# An antibody Fv against a BolA-like protein

A methionine stands at the start of a glycine-rich loop on the target, a BolA-like protein from Pentapetalae. The site takes in this loop, the neighboring strands and a charged patch near the N-terminus.

Target sequence: MKMKEQVESSLRAKLNPSHLEVVDMSGGCGAKFSIVIVTEQFEGKRLLERHRMVNGALAEEMKEIHALSITKALTPEQWKQQQESEKPQAAA

Starting Fv: VH: EVQLVESGGGLVQPGGSLRLSCAASGFTLTNYWMHWVRQAPGKGLEWVASIISRVGYTSYADSVKGRFTISADTSKNTAYLQMNSLRAEDTAVYYCARALGTVTSSGSSSGAFGYWGQGTLVTVSS VL: DIQMTQSPSSLSASVGDRVTITCRASQSIDNYLAWYQQKPGKAPKLLIYSASTLQSGVPSRFSGSRSGTDFTLTISSLQPEDFATYYCQQGYDGWTFGQGTKVEIK

The predicted pose of the binder on its target:
């Protein structure tokens, strides 16, 4: 199983995200990742704690990963709000 | 239909600068690795730089690191290559390319250059 | 850096010939290997990705295979439009091209 798939599997199993994006910034070898993760489990958690939850979920994978960037760690409501604000202005 | 159109090439003196543009249509630029690949006259293909504008990540070949900057303007669906401190060995046709698969797709399709522009010529000569 | 060693540098062949081009990676790249065709004055065109998957619209006479770090592009019966330069490219750790193989009319 490639590291990207292992990262995705671990995050899905441990954090049950409603939205997950895992980008291999090395191309394909799994040395560097950027993550967008949306889960109800972040409710009531400050950003630093959310990052700790992600790092904790990936404890085994982090032994082999060179770099991890958590680009977004949001609740579903925060994700919905961000998606609404990023839409083009509607003429209606 | 996916299209990539390069522009901005020309004749420049050593030490000069040029900015290349890659206007993209038929897809959303932020979803794909975007690349610049160059080919010196009579020579093979050389990867130059890549960007994932979704996450702001850039990567460069050692031969251009510190002199070239890849960027994107997502509102214009356009990638750029700023080339500074140009040298004679930078003379080449510069191609813009898009990855075959998206930045989030599994598998090796994101590592292949699926679509290419027709190139723009940069000549660095005194 | 992953180096891609492509051979031969050039070859001459006749229409109908079976043509084989090889590319060796300096380390494991899994199946992150693509093949491109380039004709003079034109941009490269993707033929094969993932070592052996044929890109849409590419004739079935083109095929790719992998044995460890050795990769092969085969044209089963060369056609007049196949005279071109071919490149391999790895996309496993960064991006690196082979030096190319020019296929010429005999």
């Amino acid at each position: 199983m490639k590291m990207k798939e292992q990262v995705e599997s671990s995050l899905r199993a441990k954090l049950n995200p409603s939205h997950l994006e895992v980008v291999d910034m090395s191309g394909g070898c799994g040395a560097k990742f950027s993550i967008v993760i949306v889960t109800e489990q972040f409710e009531g958690k400050r950003l630093l704690e959310r990052h700790r939850m992600v790092n904790g979920a990936l404890a085994e994978e982090m032994k082999e990963i060179h770099a991890l960037s958590i680009t977004k760690a949001l609740t579903p409501e925060q994700w919905k709000q961000q998606q609404e604000s990023e839409k083009p202005q509607a003429a209606a | 239909e996916v299209q990539l159109v390069e522009s901005g090439g020309g004749l420049v003196q050593p030490g000069g600068s040029l900015r290349l543009s890659c206007a993209a249509s038929g897809f959303t630029l932020t979803n794909y690795w975007m690349h610049w690949v160059r080919q010196a006259p009579g020579k093979g293909l050389e990867w130059v730089a890549s960007i994932i504008s979704r996450v702001g990540y850039t990567s460069y070949a050692d031969s251009v690191k510190g002199r070239f900057t890849i960027s994107a303007d997502t509102s214009k669906n356009t990638a750029y290559l700023q080339m500074n401190s140009l040298r004679a060995e930078d003379t080449a046709v510069y191609y813009c390319a898009r990855a075959l698969g998206t930045v989030t797709s599994s598998g090796s399709s994101s590592g292949a250059f699926g679509y290419w522009g027709q190139g723009t010529l940069v000549t660095v000569s005194s | 850096d992953i180096q891609m060693t492509q051979s031969p540098s050039s070859l001459s062949a006749s229409v109908g010939d079976r043509v084989t081009i090889t590319c060796r990676a300096s380390q494991s790249i899994d199946n992150y290997l693509a093949w491109y065709q380039q004709k003079p004055g034109k941009a490269p065109k993707l033929l094969i990705y993932s070592a052996s998957t044929l890109q849409s619209g590419v004739p079935s006479r083109f095929s790719g295979s992998r044995s460890g770090t050795d990769f092969t592009l085969t044209i089963s019966s060369l056609q007049p439009e196949d005279f071109a330069t071919y490149y391999c490219q790895q996309g496993y750790d960064g991006w690196t091209f082979g030096q190319g193989t020019k296929v010429e009319i005999k």

Heavy-chain (HC) and light-chain (LC) residues are numbered sequentially along each chain, and residues with neither label belong to the target. Every structure and every verdict on binding here comes from computation, not measurement.

At the outset, HC Trp33, HC Ile52 and HC Tyr57 surround Met25, while HC Arg54 pairs with Glu21 and LC Asp30 with Lys2. LC CDR3 runs along the loop from Ser26 to Cys29. Each trial modifies the best design so far, called the template.

## HC CDR3 and the neighboring loops

The first trial changes HC Thr104 to Leu and HC Gly107 to Ser, and the variant is predicted to be a stronger binder than the starting template. The threonine's backbone hydrogen bond to Lys4 gives way to leucine packing against Glu21, plausibly along the nonpolar stem of that side chain. HC Ser107 makes no lasting contact. Elsewhere, HC Val55 reaches Val23 and Met25, LC Gly91 gains a backbone bond with Gly28, and HC Ile52 leaves Met25. Both replacements enter the template, their separate contributions unknown.

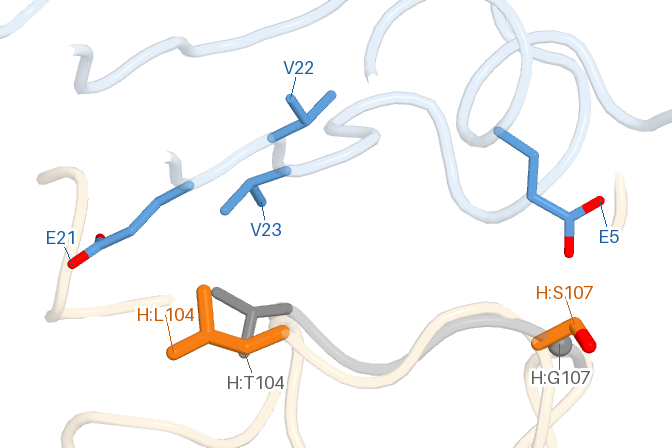
HC Thr104 to Leu and HC Gly107 to Ser are shown with Glu5, Glu21, Val22 and Val23, with old side chains gray, new ones orange and target residues blue. Throughout, dashed lines are the polar contacts of just the one model drawn; some don't hold up in repeat predictions, and the text doesn't count them.

After HC Val55 to Pro, LC Gly91 to Ser and LC Tyr92 to Phe, predicted binding is far worse than the template's. No reliable pose emerges. The valine had rested against Val23, Met25 and Ser34, and the LC pair had bonded to the target loop's backbone. Proline may distort HC CDR2, but the cause cannot be assigned. The template stands.

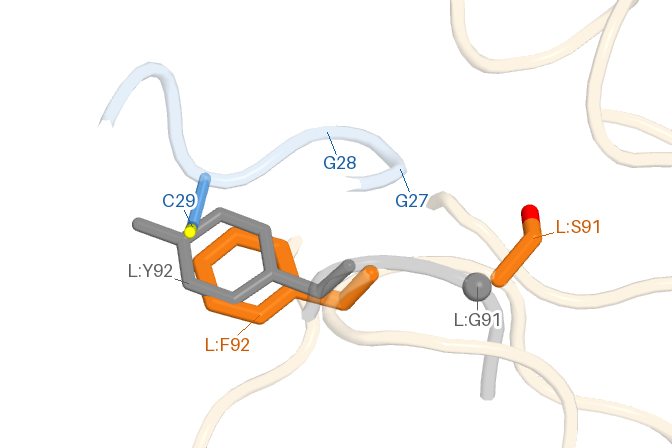
LC Tyr92 to Phe and LC Gly91 to Ser are shown with Gly27, Gly28 and Cys29.

The HC Ser105 to Glu variant is expected to bind about as well as the template. Both side chains only graze Lys4, so the added charge finds no salt bridge. The LC Gly91 bond to Gly28 disappears without evident cost. The replacement is not kept.

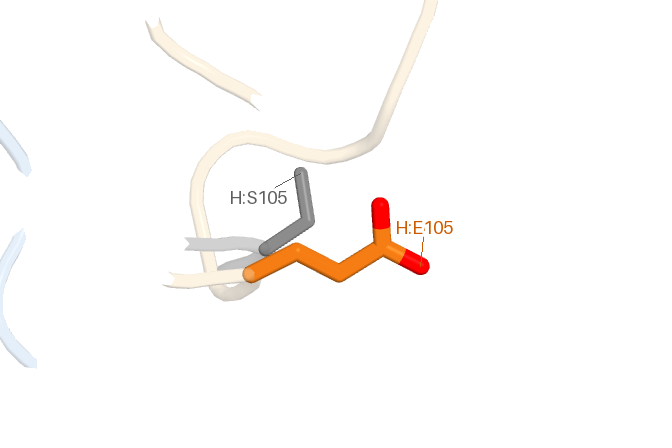
HC Ser105 to Glu is shown, with no target residue near enough to draw.

Given HC Ser105 to Tyr, computed binding drops. Tyrosine likewise just brushes Lys4, and the contacts do not explain the loss. Serine stays.

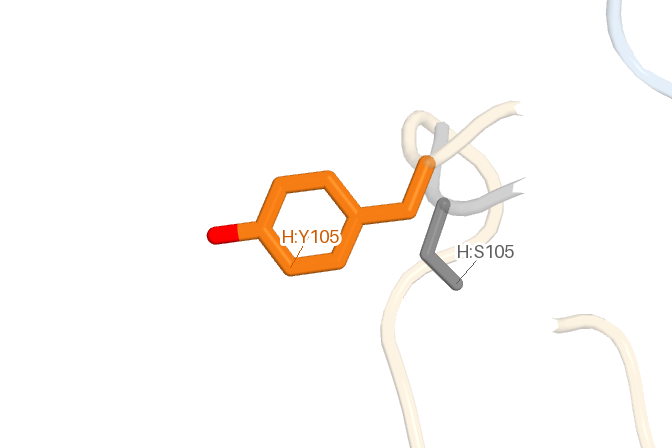
HC Ser105 to Tyr is shown, with no target residue within drawing range.

## Around Lys2 and Glu5

With HC Ser108 to Asn, HC Ser110 to Gln and LC Tyr32 to Phe, the modeled hold on the target is stronger. The new amides, where the serines had no stable contact, only skim Lys2 and Lys4, respectively. Phenylalanine packs against Lys2 and Gly28 as tyrosine did. The clearer changes lie elsewhere: HC Ser107 now lies against Lys2 and hydrogen-bonds to Glu5, and HC Ile52 returns to Met25. The benefit may therefore be indirect, through a repositioned HC CDR3. All three replacements join the template.

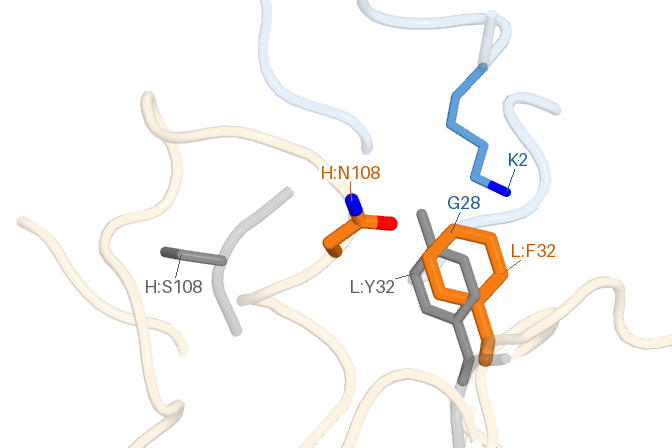
LC Tyr32 to Phe and HC Ser108 to Asn are shown with Lys2 and Gly28.

When HC Trp33 to Glu, LC Asp30 to Ser and LC Phe32 to Tyr are modeled together, the complex is greatly destabilized. It has no dependable pose. The trial puts a charge where a ring met Met25 and removes the acid paired with Lys2. Either seems a likelier cause than the tyrosine, which earlier templates accommodated. None is kept.

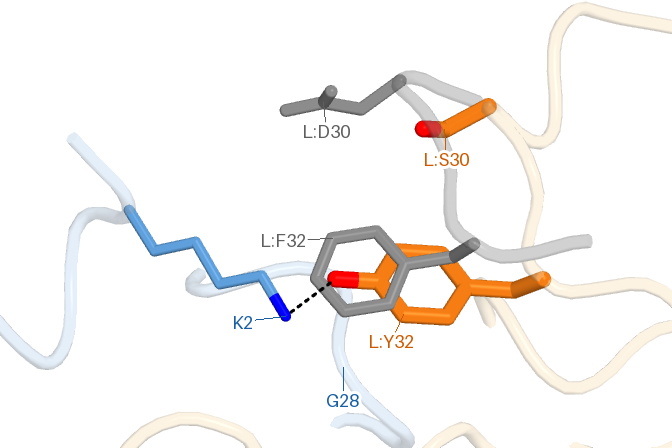
LC Phe32 to Tyr and LC Asp30 to Ser are shown with Lys2 and Gly28.

The variant carrying HC Ile52 to Leu and HC Ser107 to Lys is predicted to be a much weaker binder than the template. Leucine loses Met25 and scarcely reaches Val23. Lysine gives up the bonds to Glu5 and only grazes Lys2. Hydrogen bonds from HC Tyr57 to Lys32 and from LC Asn31 to Lys2 also go, although HC Gln110 gains one to the Gly27 backbone. Two regions are disturbed at once, and the variant is dropped.

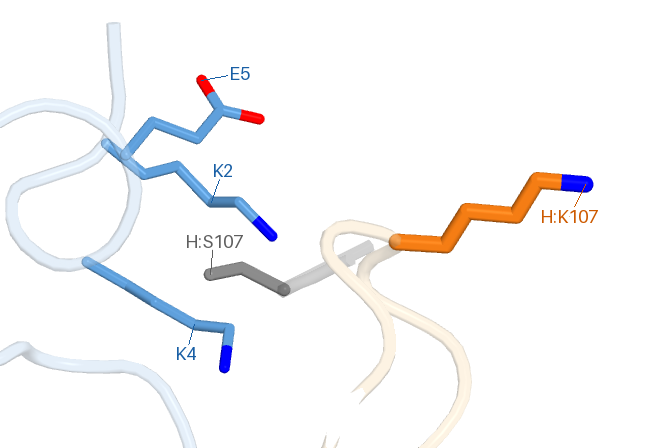
HC Ser107 to Lys is shown with Lys2, Lys4 and Glu5.

After HC Ser105 to Thr, HC Ser107 to Arg and LC Gly94 to Leu, computed binding is worse than the template's. Threonine remains marginal to Lys4, and leucine preserves the backbone bond with Ser26. Arginine keeps none of the serine's contacts with Lys2 and Glu5. LC Trp95 gains packing against Gly27, but LC Asn31 releases Lys2. The template is retained.

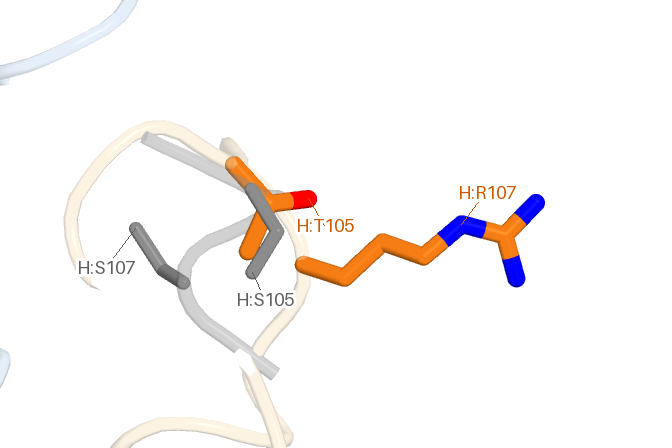
HC Ser107 to Arg and HC Ser105 to Thr are shown with the old binder overlaid on the new pose and no target residue close enough to draw.

With HC Ser107 to Arg alone, the Fv is expected to bind less well. Arginine again finds no steady partner, LC Asn31 loses Lys2, and HC Ile52 loses Met25. Although Glu5 might seem to invite a positive charge, Lys2 and Lys4 flank it. A small, neutral hydrogen-bonding residue probably suits this spot better than a long cation, and serine stays.

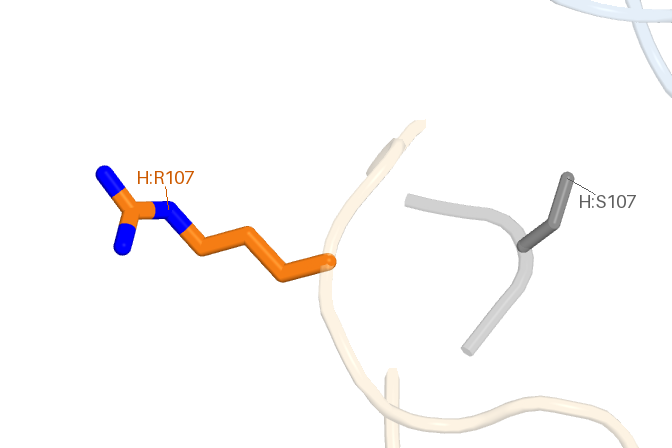
HC Ser107 to Arg is shown with the old binder overlaid on the new pose and no target residue in drawing range.

## The glycine-rich loop

Given LC Gly91 to Arg, predicted binding rises. The backbone bond with Gly28 persists, and arginine adds a hydrogen bond to the Gly27 backbone. Glycines leave their main chain exposed, so a long hydrogen-bond donor can reach it, which probably explains the gain. This replacement enters the template.

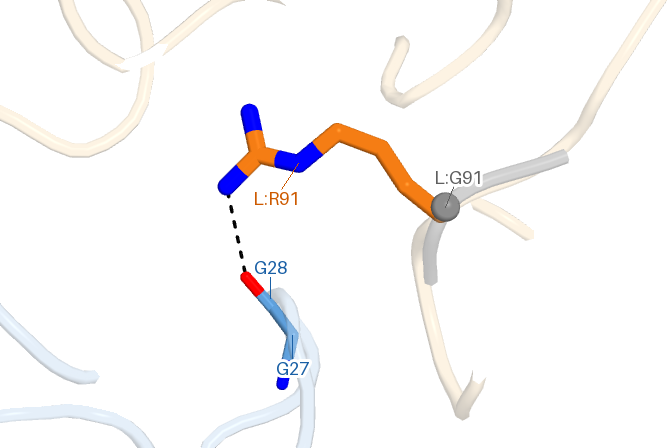
LC Gly91 to Arg is shown with Gly27 and Gly28.

## Met25 and its surroundings

In the HC Trp33 to Ala variant, the modeled hold is far weaker. Alanine cannot replace the ring's packing against Met25. The interface shifts: HC Ile52 meets Val23, HC Tyr57 trades Lys32 for the Met25 backbone, and HC Leu104 forms a backbone bond to Lys4. Meanwhile, LC Arg91 loses Gly27 and LC Asp30 no longer packs against Lys2. The indole appears both to cover the methionine and to position the surrounding loops. Tryptophan stays.

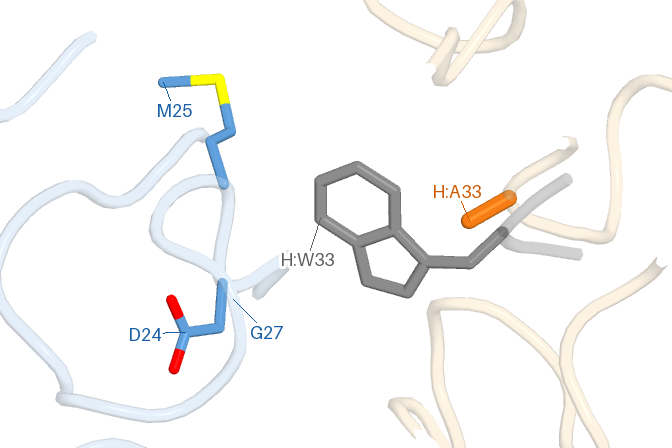
HC Trp33 to Ala is shown with Asp24, Met25 and Gly27.

When HC Trp33 to Tyr and HC Leu104 to Asn are modeled, the complex is strongly destabilized. No trustworthy pose remains. The ring beside Met25 shrinks and the residue against Glu21 turns polar, and either could contribute. Neither is adopted.

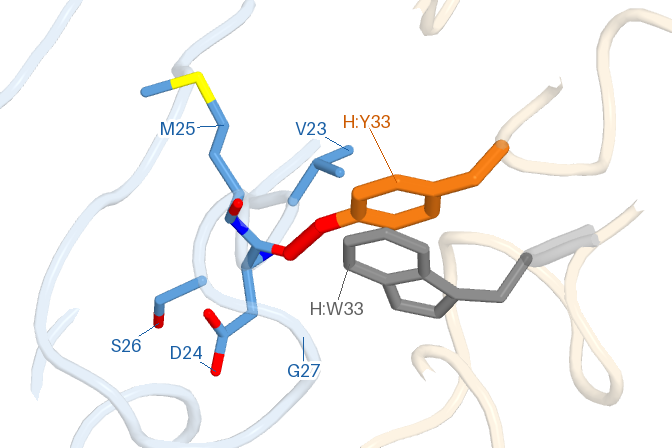
HC Trp33 to Tyr is shown with Val23, Asp24, Met25, Ser26 and Gly27.

The HC Ile52 to Asn variant is predicted to be a far weaker binder than the template. This replacement alone leaves the pose undefined. An amide is presumably a poor neighbor for the nonpolar Met25 side chain. Leucine also lost that contact, albeit alongside another replacement, so shape may matter too. Isoleucine is retained.

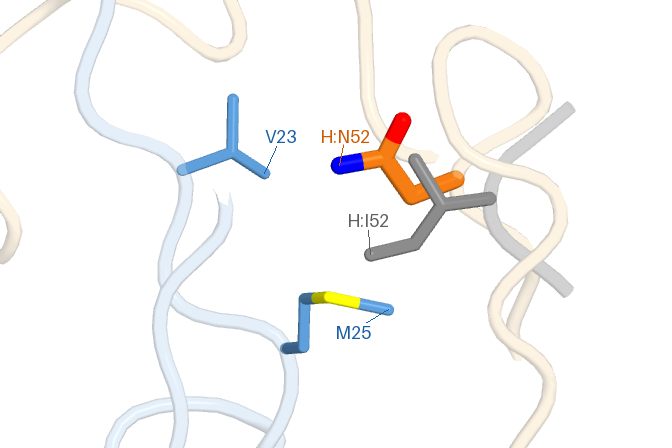
HC Ile52 to Asn is shown with Val23 and Met25.

After HC Trp33 to Tyr and HC Tyr57 to Leu, computed binding is much worse than the template's. The new tyrosine hydrogen-bonds to the backbone of Asp24, Met25 and Gly27, but packs against Gly27 instead of Met25. Leucine keeps Met25 yet cannot bond to Lys32, and HC Ile52 slips off the methionine. The added polar contacts apparently fail to offset these losses, and the template stands.

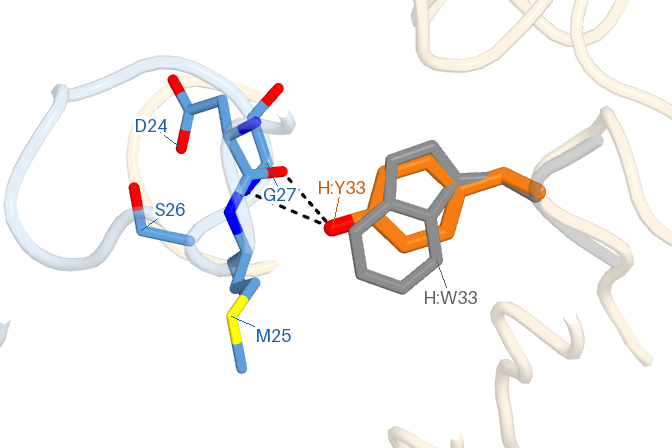
HC Trp33 to Tyr is shown with Asp24, Met25, Ser26 and Gly27.

## The charged rim

With HC Leu104 to Tyr, HC Ser107 to Thr and LC Asp30 to Ser, the Fv is expected to bind far less well. Its placement becomes uncertain. The trial enlarges the residues facing Glu21 and Glu5 and removes the salt bridge to Lys2, so no single cause can be identified. None is carried forward.

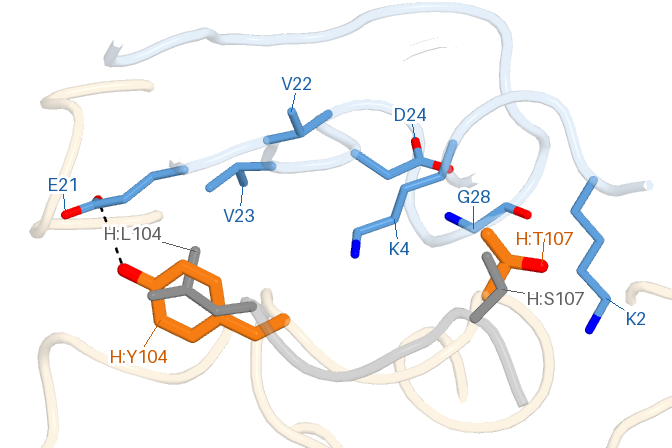
HC Ser107 to Thr and HC Leu104 to Tyr are shown with Lys2, Lys4, Glu21, Val22, Val23, Asp24 and Gly28.

## The assembled interface

The best design overall combines HC Thr104 to Leu, HC Gly107 to Ser, HC Ser108 to Asn, HC Ser110 to Gln, LC Tyr32 to Phe and LC Gly91 to Arg. It is predicted to bind far better than the starting Fv, with a confidently modeled interface.

Final Fv: VH: EVQLVESGGGLVQPGGSLRLSCAASGFTLTNYWMHWVRQAPGKGLEWVASIISRVGYTSYADSVKGRFTISADTSKNTAYLQMNSLRAEDTAVYYCARALGTVLSSSNSQGAFGYWGQGTLVTVSS VL: DIQMTQSPSSLSASVGDRVTITCRASQSIDNFLAWYQQKPGKAPKLLIYSASTLQSGVPSRFSGSRSGTDFTLTISSLQPEDFATYYCQQRYDGWTFGQGTKVEIK

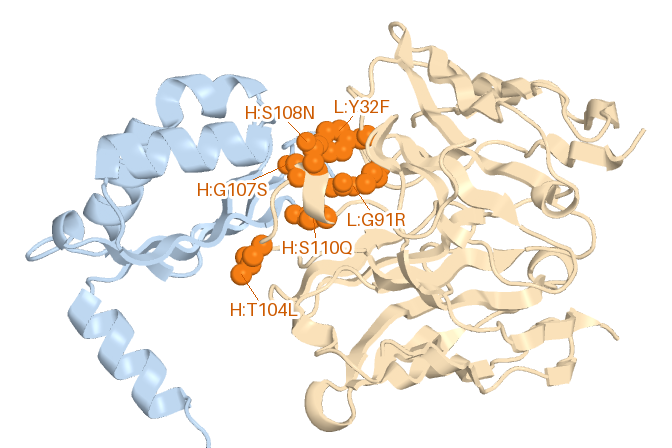
The whole final complex is shown with the target pale blue, the binder pale orange and side chains that differ from the start as orange spheres.

The predictions favor a nonpolar enclosure for Met25, built from HC Trp33, HC Ile52, HC Val55 and HC Tyr57, with the clearest evidence for the tryptophan and isoleucine. Along the glycine-rich loop, they favor backbone pairing by LC CDR3 and a long donor, LC Arg91, reaching Gly27.

At the rim, the favored design places the small, polar HC Ser107 against Glu5, the acidic LC Asp30 and aromatic LC Phe32 against Lys2, and HC Arg54 and HC Leu104 against Glu21. Of these, only position 107 is tested alone.

The predictions argue against shrinking HC Trp33, making HC position 52 polar, placing a long cation at HC position 107 or putting tyrosine at HC position 105. They also suggest that new hydrogen bonds are a poor exchange for packing around Met25.